# Editing a nanobody against Pontimonas thioredoxin

Target, thioredoxin from Pontimonas: MPVTITLIGKPGCHLCDDARAVIAEVADDALDVEFDEVSLDDNPLWSELYGELIPVVLVNGKELAHWRVDKKELSHAVNTALAEAS

Starting nanobody, numbered sequentially along the chain: QVQLVESGGGLVQTGDSLRLSCAASGRIEDLNIMGWFRQAPGKERELVAAILLIYGATYYADFAKGRFTISRDNAKNMLYLRMSSLKPEDTAVYYCAALRLLYGSRGSHPEIYWGQGTQVTVSS

Predicted starting complex, target first:
């Protein structure tokens, strides 16, 4: 059962670009990992959060980090989730 | 799946304080973000404040900064908005809202829930 890494963010967001790079490195090192992005652009009432709270990085729906994500921390969360999957 | 019920609204005077409450029930364990929105007569609904539920990071609209505080009581499944130094411009229906991130093989997307709102009226 794959582990899902989710980024809540938007295109053109510099911090989101940094987070994507870290996620790509972690996903490259593991099997059964998926990466999805969710944009709040489709939800205009929530759109003001982009500059203040996002990007948000989640592993299997559980928030790991906001704004910036550490590679070692993300790798640990992903590996823990993979070990728990049955 | 998620029910949100606001309370604490009412008629107050300029300069008063008021605390709004939102009771969350149902499948609430995996909500990601909660927030308060408001809609004044003749205006569009706007974000007031939001909170990421895991780490507690908060956002405030410019008009709310320094006057309003969003907070959460996990044990009671309550979201609060403490409003101080209220002005007639704050008169609106205030809505509690929540966001759950759905994820899986079909992709990730937000699911959004709304309360029915509570009226706040600030007289001059």
């Amino acid at each position: 059962m794959p582990v899902t890494i989710t980024l809540i963010g938007k295109p053109g967001c510099h911090l989101c670009d940094d987070a994507r790079a870290v996620i790509a490195e972690v996903a490259d090192d593991a099997l059964d990992v998926e990466f999805d992005e969710v944009s709040l652009d489709d939800n205009p009432l929530w759109s003001e959060l982009y500059g203040e709270l996002i990007p948000v990085v989640l592993v299997n729906g559980k928030e790991l980090a906001h704004w910036r994500v550490d590679k070692k921390e993300l790798s640990h969360a992903v590996n823990t989730a993979l070990a728990e999957a049955s | 799946q998620v029910q949100l019920v606001e309370s604490g609204g009412g008629l107050v005077q300029t300069g008063d304080s008021l605390r709004l409450s939102c009771a969350a029930s149902g499948r609430i364990e995996d909500l990601n973000i909660m927030g308060w929105f408001r809609q004044a007569p003749g205006k569009e609904r706007e974000l007031v404040a939001a909170i990421l539920l895991i780490y507690g990071a908060t956002y405030y609209a410019d008009f709310a900064k320094g006057r309003f505080t969003i907070s959460r009581d996990n044990a009671k499944n309550m979201l609060y908005l403490r409003m101080s130094s209220l002005k007639p411009e704050d008169t609106a229906v205030y809505y509690c809202a929540a966001l759950r991130l759905l994820y899986g093989s079909r992709g990730s997307h937000p699911e959004i829930y709304w309360g029915q709102g509570t009226q706040v009226t600030v007289s001059s």

All structures and outcomes here are computed rather than measured, with each effect drawn from a comparison of predicted interfaces.

## Trial 1

Does predicted binding rise after L52→F and Y59→F in CDR2?

Prediction: No, it falls. Binder Y59 hydrogen-bonds to target E48 and lies against L49, E52 and L53. Lacking the hydroxyl, F59 keeps only E52, while F52 trades target H66 for E63. The missing hydrogen bond may matter, but neither edit is tested alone.

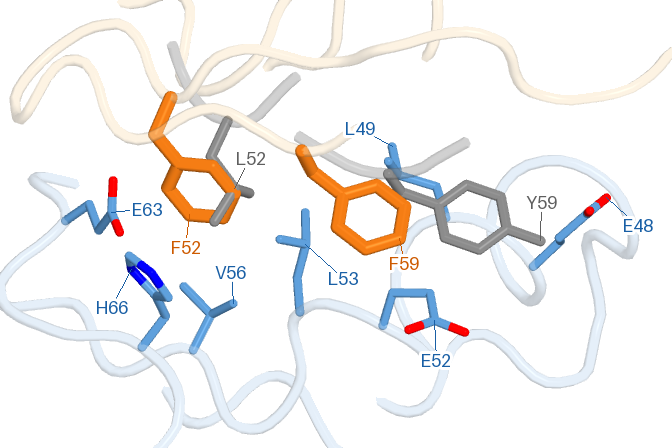
L52→F and Y59→F near target E48, L53 and H66, with old side chains gray, new ones orange and target residues blue. Dashes in these pictures mark polar contacts in a single prediction; the discussion ignores those that don't recur across predictions.

## Trial 2

Do Y59→P in CDR2 and I112→L in CDR3 hurt modelled binding?

Prediction: Yes, they hurt it, and no reliable pose emerges. Proline cannot replace tyrosine's ring or hydroxyl and may distort the backbone. Leucine reshapes the side chain that rests on target N43 and W46.

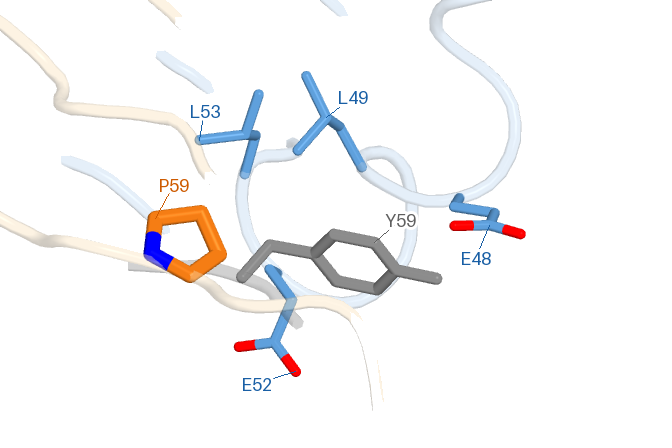
Y59→P near target E48, L49, E52 and L53.

## Trial 3

How do Y55→N in CDR2, with S105→A and I112→L in CDR3, affect predicted binding strength?

Prediction: It decreases, and the placement becomes uncertain. In the parent sequence, Y55 covers target E63 and L64 and hydrogen-bonds to the L64 backbone, while S105 has no lasting contact. Losing the ring could contribute, as could the change at 112.

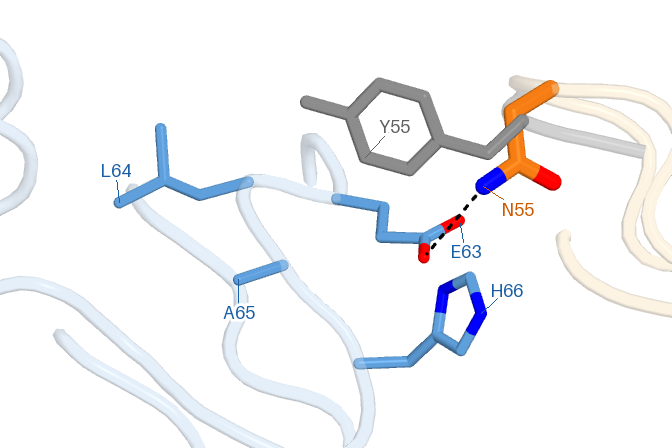
Y55→N near target E63, L64 and H66.

## Trial 4

Do T58→I and Y59→V in CDR2, with Y103→N in CDR3, weaken or strengthen the modelled association?

Prediction: They weaken it, leaving no trustworthy pose. Binder T58 only grazes target L53, but Y103 lies against target T4, N60 and G61 and hydrogen-bonds to the N60 backbone. Shrinking both tyrosines probably removes too much contact surface.

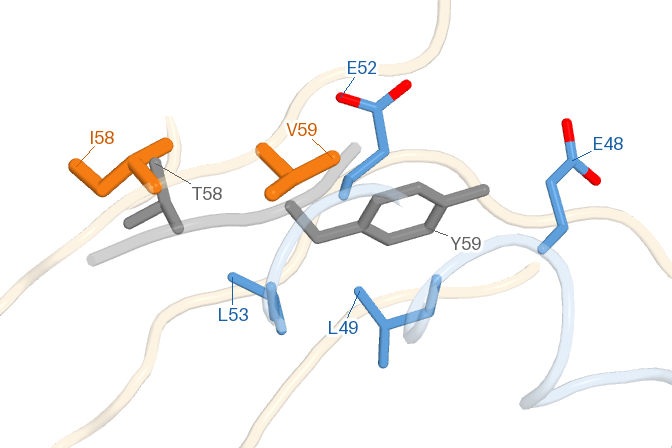
Y59→V and T58→I near target E48, L49 and L53.

## Trial 5

With G35→D in CDR1 and L99→I in CDR3, is expected binding better, worse or the same?

Prediction: Worse, with no dependable placement. Binder L99 rests on target W46, which G35 just brushes. A charge beside this hydrophobic ring may be costly, and isoleucine's branching may also fit differently.

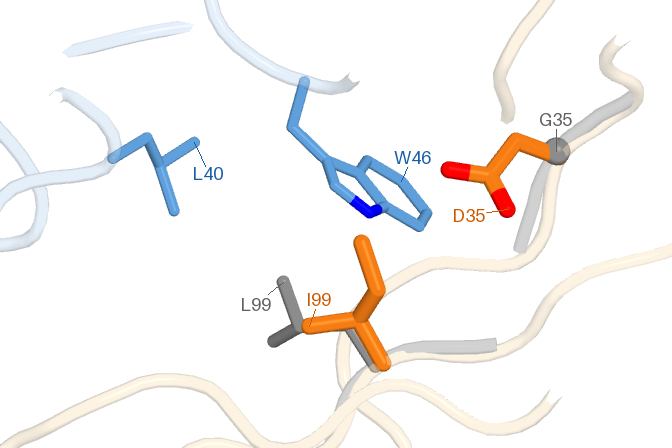
L99→I and G35→D near target L40 and W46, with the variant overlaid on the parent's pose.

## Trial 6

Which way do S108→A and I112→V in CDR3 shift predicted affinity?

Prediction: Neither way; it stays about level, and the parent sequence is kept. Alanine gives up serine's hydrogen bonds to target T6 and D36, and valine loses steady contact with target N43 and W46. Packing also shifts along the target's L45–L49 helix. The contacts do not explain why these losses cost so little.

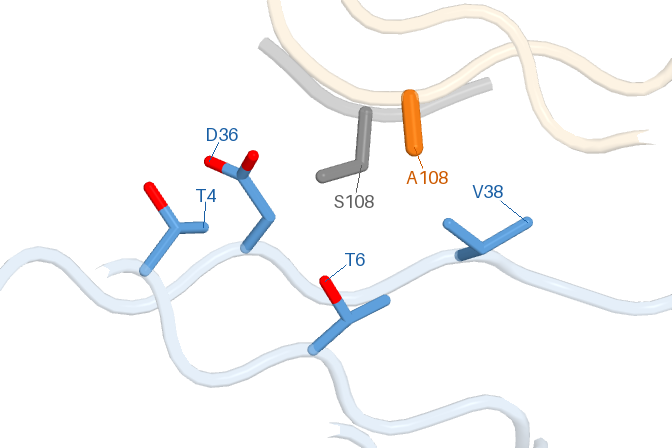
S108→A near target T6, D36 and V38.

## Trial 7

Does modelled binding rise after G35→H in CDR1, T58→N in CDR2 and A98→L in CDR3?

Prediction: No, it falls sharply, and the pose is unresolved. Binder G35 and A98 sit at the edge of target W46, and T58 skims target L53. Larger residues at 35 and 98 may crowd the tryptophan or disturb the nanobody's fold.

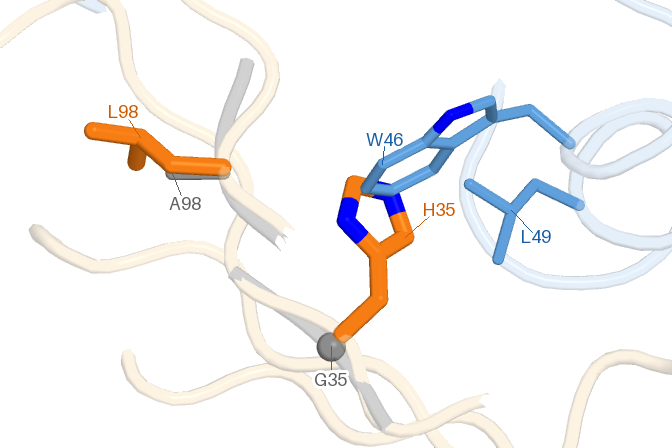
G35→H and A98→L near target W46 and L49, with the variant overlaid on the parent's pose.

## Trial 8

Do G35→F in CDR1 and S105→N in CDR3 hurt predicted binding?

Prediction: Yes, badly, and no convincing pose forms. Acidic, polar and hydrophobic replacements for binder G35 have now all accompanied losses. Though none is isolated, this suggests little room for a side chain beside target W46.

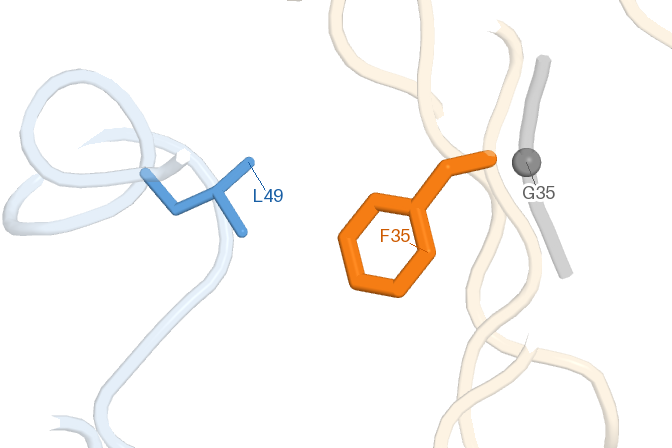
G35→F near target L49.

## Trial 9

How do L101→I and G107→H in CDR3 affect expected binding strength?

Prediction: It increases greatly, and this variant becomes the parent sequence. Binder I101 keeps target V38 and L58 but exchanges polar T6 for hydrophobic I8, plausibly a better match. Where G107 only brushed target D36, H107 hydrogen-bonds to it through the binder backbone.

Either edit could drive the gain, which comes despite lost hydrogen bonds from binder Y55 to target L64 and binder S108 to target T6.

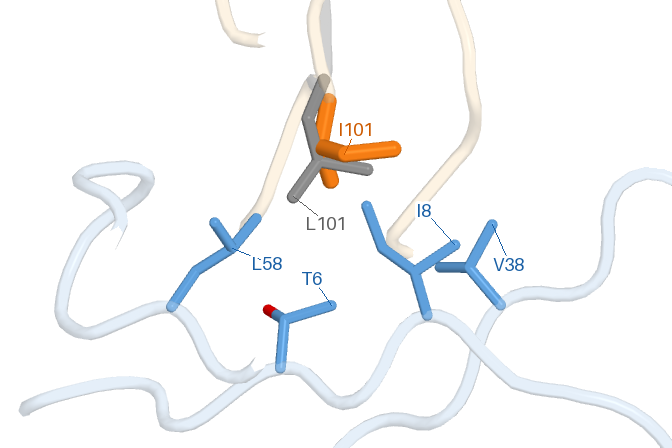
L101→I near target T6, I8, V38 and L58.

## Trial 10

Do Y103→R and I112→M in CDR3 weaken or strengthen the predicted association?

Prediction: They weaken it. Binder M112 keeps target N43 and W46. R103 hydrogen-bonds to target N60 but leaves T4 and G61, and binder H107 loses its bond to target D36. A flexible chain seems a poor substitute for the flat ring.

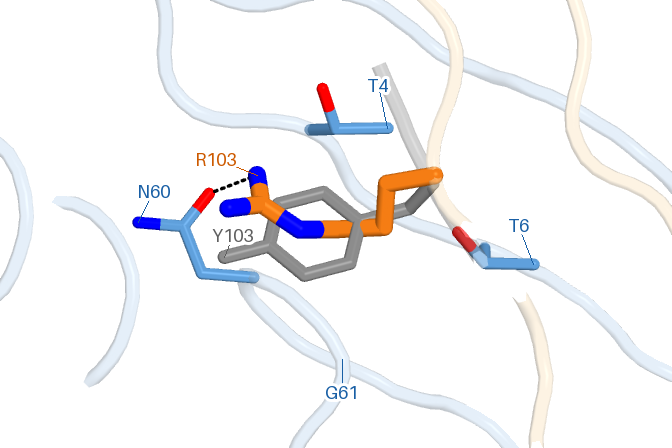
Y103→R near target T4, N60 and G61.

## Trial 11

With S105→G, S108→A and P110→L in CDR3, is modelled binding better, worse or the same?

Prediction: Much worse. Binder G105 loses a faint contact with target E34, A108 loses the hydrogen bonds to target D36, and L110 keeps target V38 but not L40. Binder I101 also leaves V38. Since S108→A appeared in a neutral variant earlier, the added glycine and lost proline may contribute by loosening the loop.

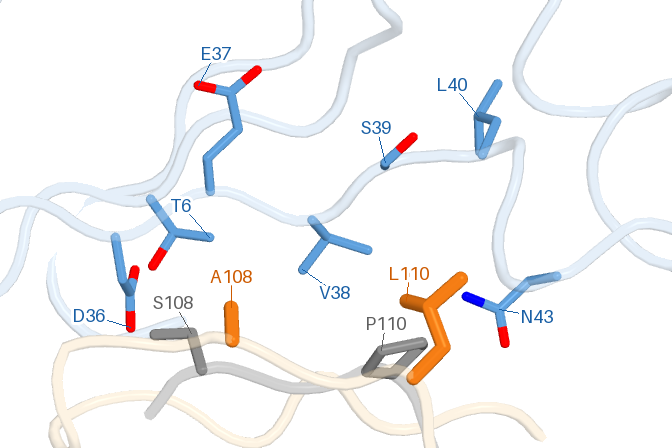
S108→A and P110→L near target D36, V38 and L40.

## Trial 12

Which way do R106→S and S108→N in CDR3 shift expected affinity?

Prediction: Steeply downward. Binder S106 loses arginine's light contact with acidic target E34 and D36, along with its complementary charge. N108 still touches D36, but without hydrogen bonds. The binder's backbone bond to D36 moves from H107 to G104, suggesting a rearranged loop.

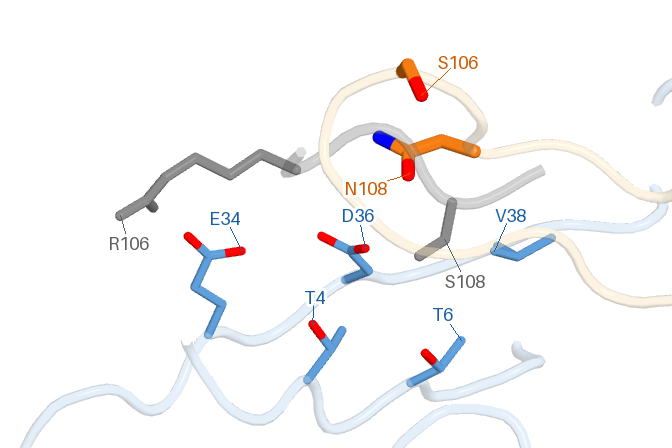
S108→N and R106→S near target E34 and D36.

## Trial 13

Does predicted binding rise after R106→Y and S108→N in CDR3?

Prediction: No, it drops steeply. Binder Y106 finds no steady partner, N108 only grazes target V38, and P110 loses that same valine. The backbone bond to target D36 again passes to binder G104. Both N108 variants also lack R106, so the two effects cannot be separated.

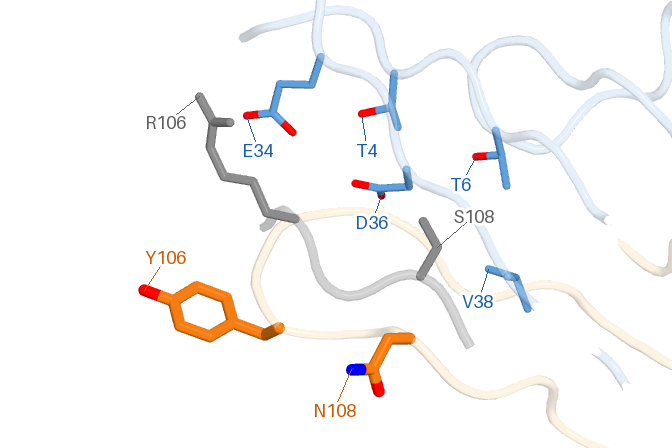
S108→N and R106→Y near target E34, D36 and V38.

## Trial 14

Do N32→Q in CDR1 and Y103→L in CDR3 hurt modelled binding?

Prediction: Yes, severely. Binder Q32 preserves the contact with target L58 and the hydrogen bond to the G61 backbone. L103 touches target N60 but loses the hydrogen bond, as well as T4 and G61. The missing tyrosine is the likelier cause.

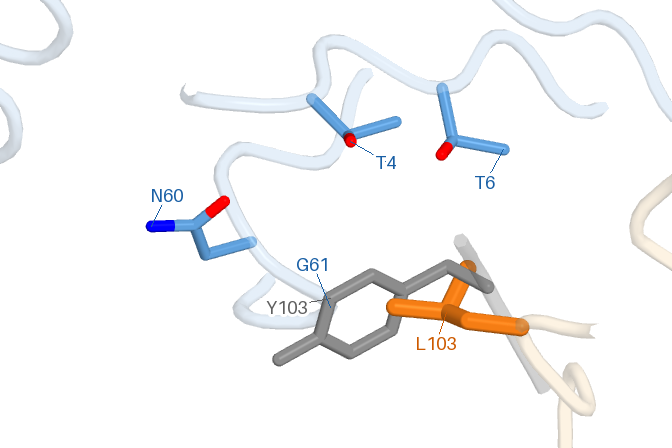
Y103→L near target T4, N60 and G61.

## Trial 15

How do N32→L in CDR1 and S108→R in CDR3 affect predicted binding strength?

Prediction: It decreases greatly, and the binder shifts position. Binder L32 loses the hydrogen bond to target G61. R108, despite its positive charge, leaves target D36 and merely brushes V38, perhaps because it is too long. Binder L52 also slides off target V56, E63 and H66.

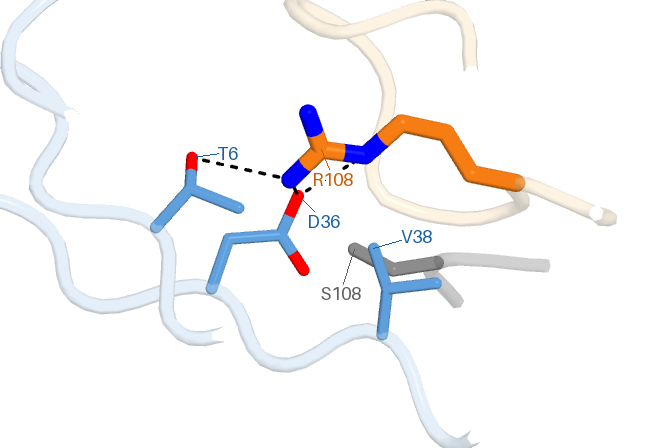
S108→R near target T6, D36 and V38, with the old binder overlaid on the new pose.

## Trial 16

Do I28→T in CDR1, I54→V in CDR2 and I112→V in CDR3 weaken or strengthen the expected association?

Prediction: They strengthen it, and all three are carried forward. Binder position 28 has no steady contact before or after. V54 keeps target K62 and E63, while V112 keeps target W46 and drops N43. These contacts do not explain the gain.

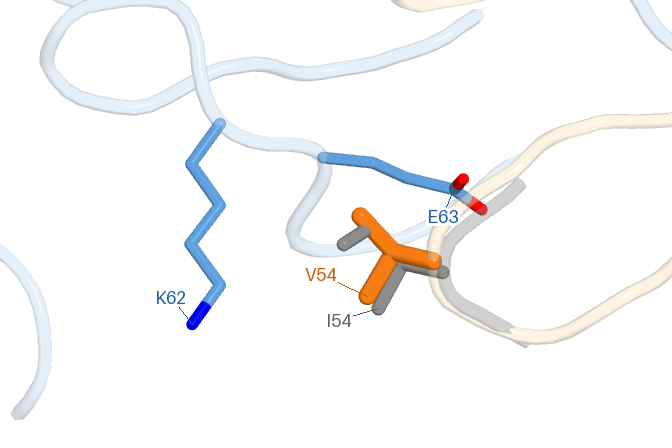
I54→V near target K62 and E63.

## What this target wants

The best design carries I28→T, I54→V, L101→I, G107→H and I112→V. Its interface is confidently modelled, and it is predicted to bind far better than the start.

Final sequence: QVQLVESGGGLVQTGDSLRLSCAASGRTEDLNIMGWFRQAPGKERELVAAILLVYGATYYADFAKGRFTISRDNAKNMLYLRMSSLKPEDTAVYYCAALRILYGSRHSHPEVYWGQGTQVTVSS

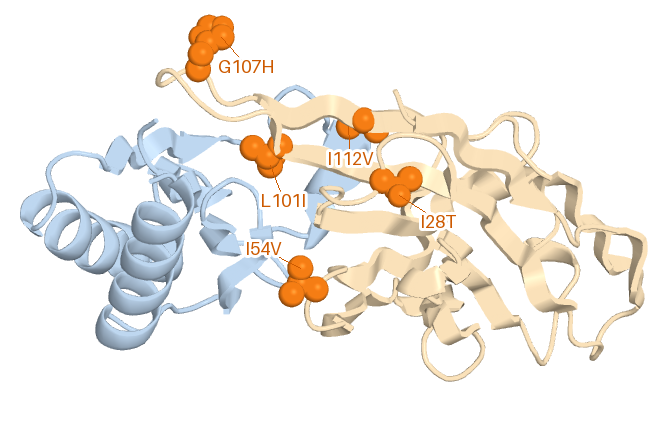
The final complex, with the target pale blue, the binder pale orange and side chains that differ from the start as orange spheres.

The predictions favor hydrophobic cover for the target's L45, W46 and L49, supplied by binder I33, F37, L47, A50, A97, L99, V112 and W114. Nearby, they favor keeping binder G35 and A98 small.

On the target's strands, they favor binder I101 against I8, V38 and L58, paired with H107, although that residue's backbone bond does not persist in the final model. Binder L52, V54 and Y55 supply hydrophobic and aromatic packing around target E63.

Polar anchors complete the interface: binder Y59 to target E48, Y103 to the N60 backbone, N32 to the G61 backbone, and S108 to D36. The predictions favor tyrosine at 59 and 103, a hydrogen-bonding amide at 32, and a small residue at 108 flanked by R106 and P110.

They disfavor replacing the contacting tyrosines, adding a side chain at 35 or enlarging 108. Because every trial combines edits, these single-position preferences remain inferences.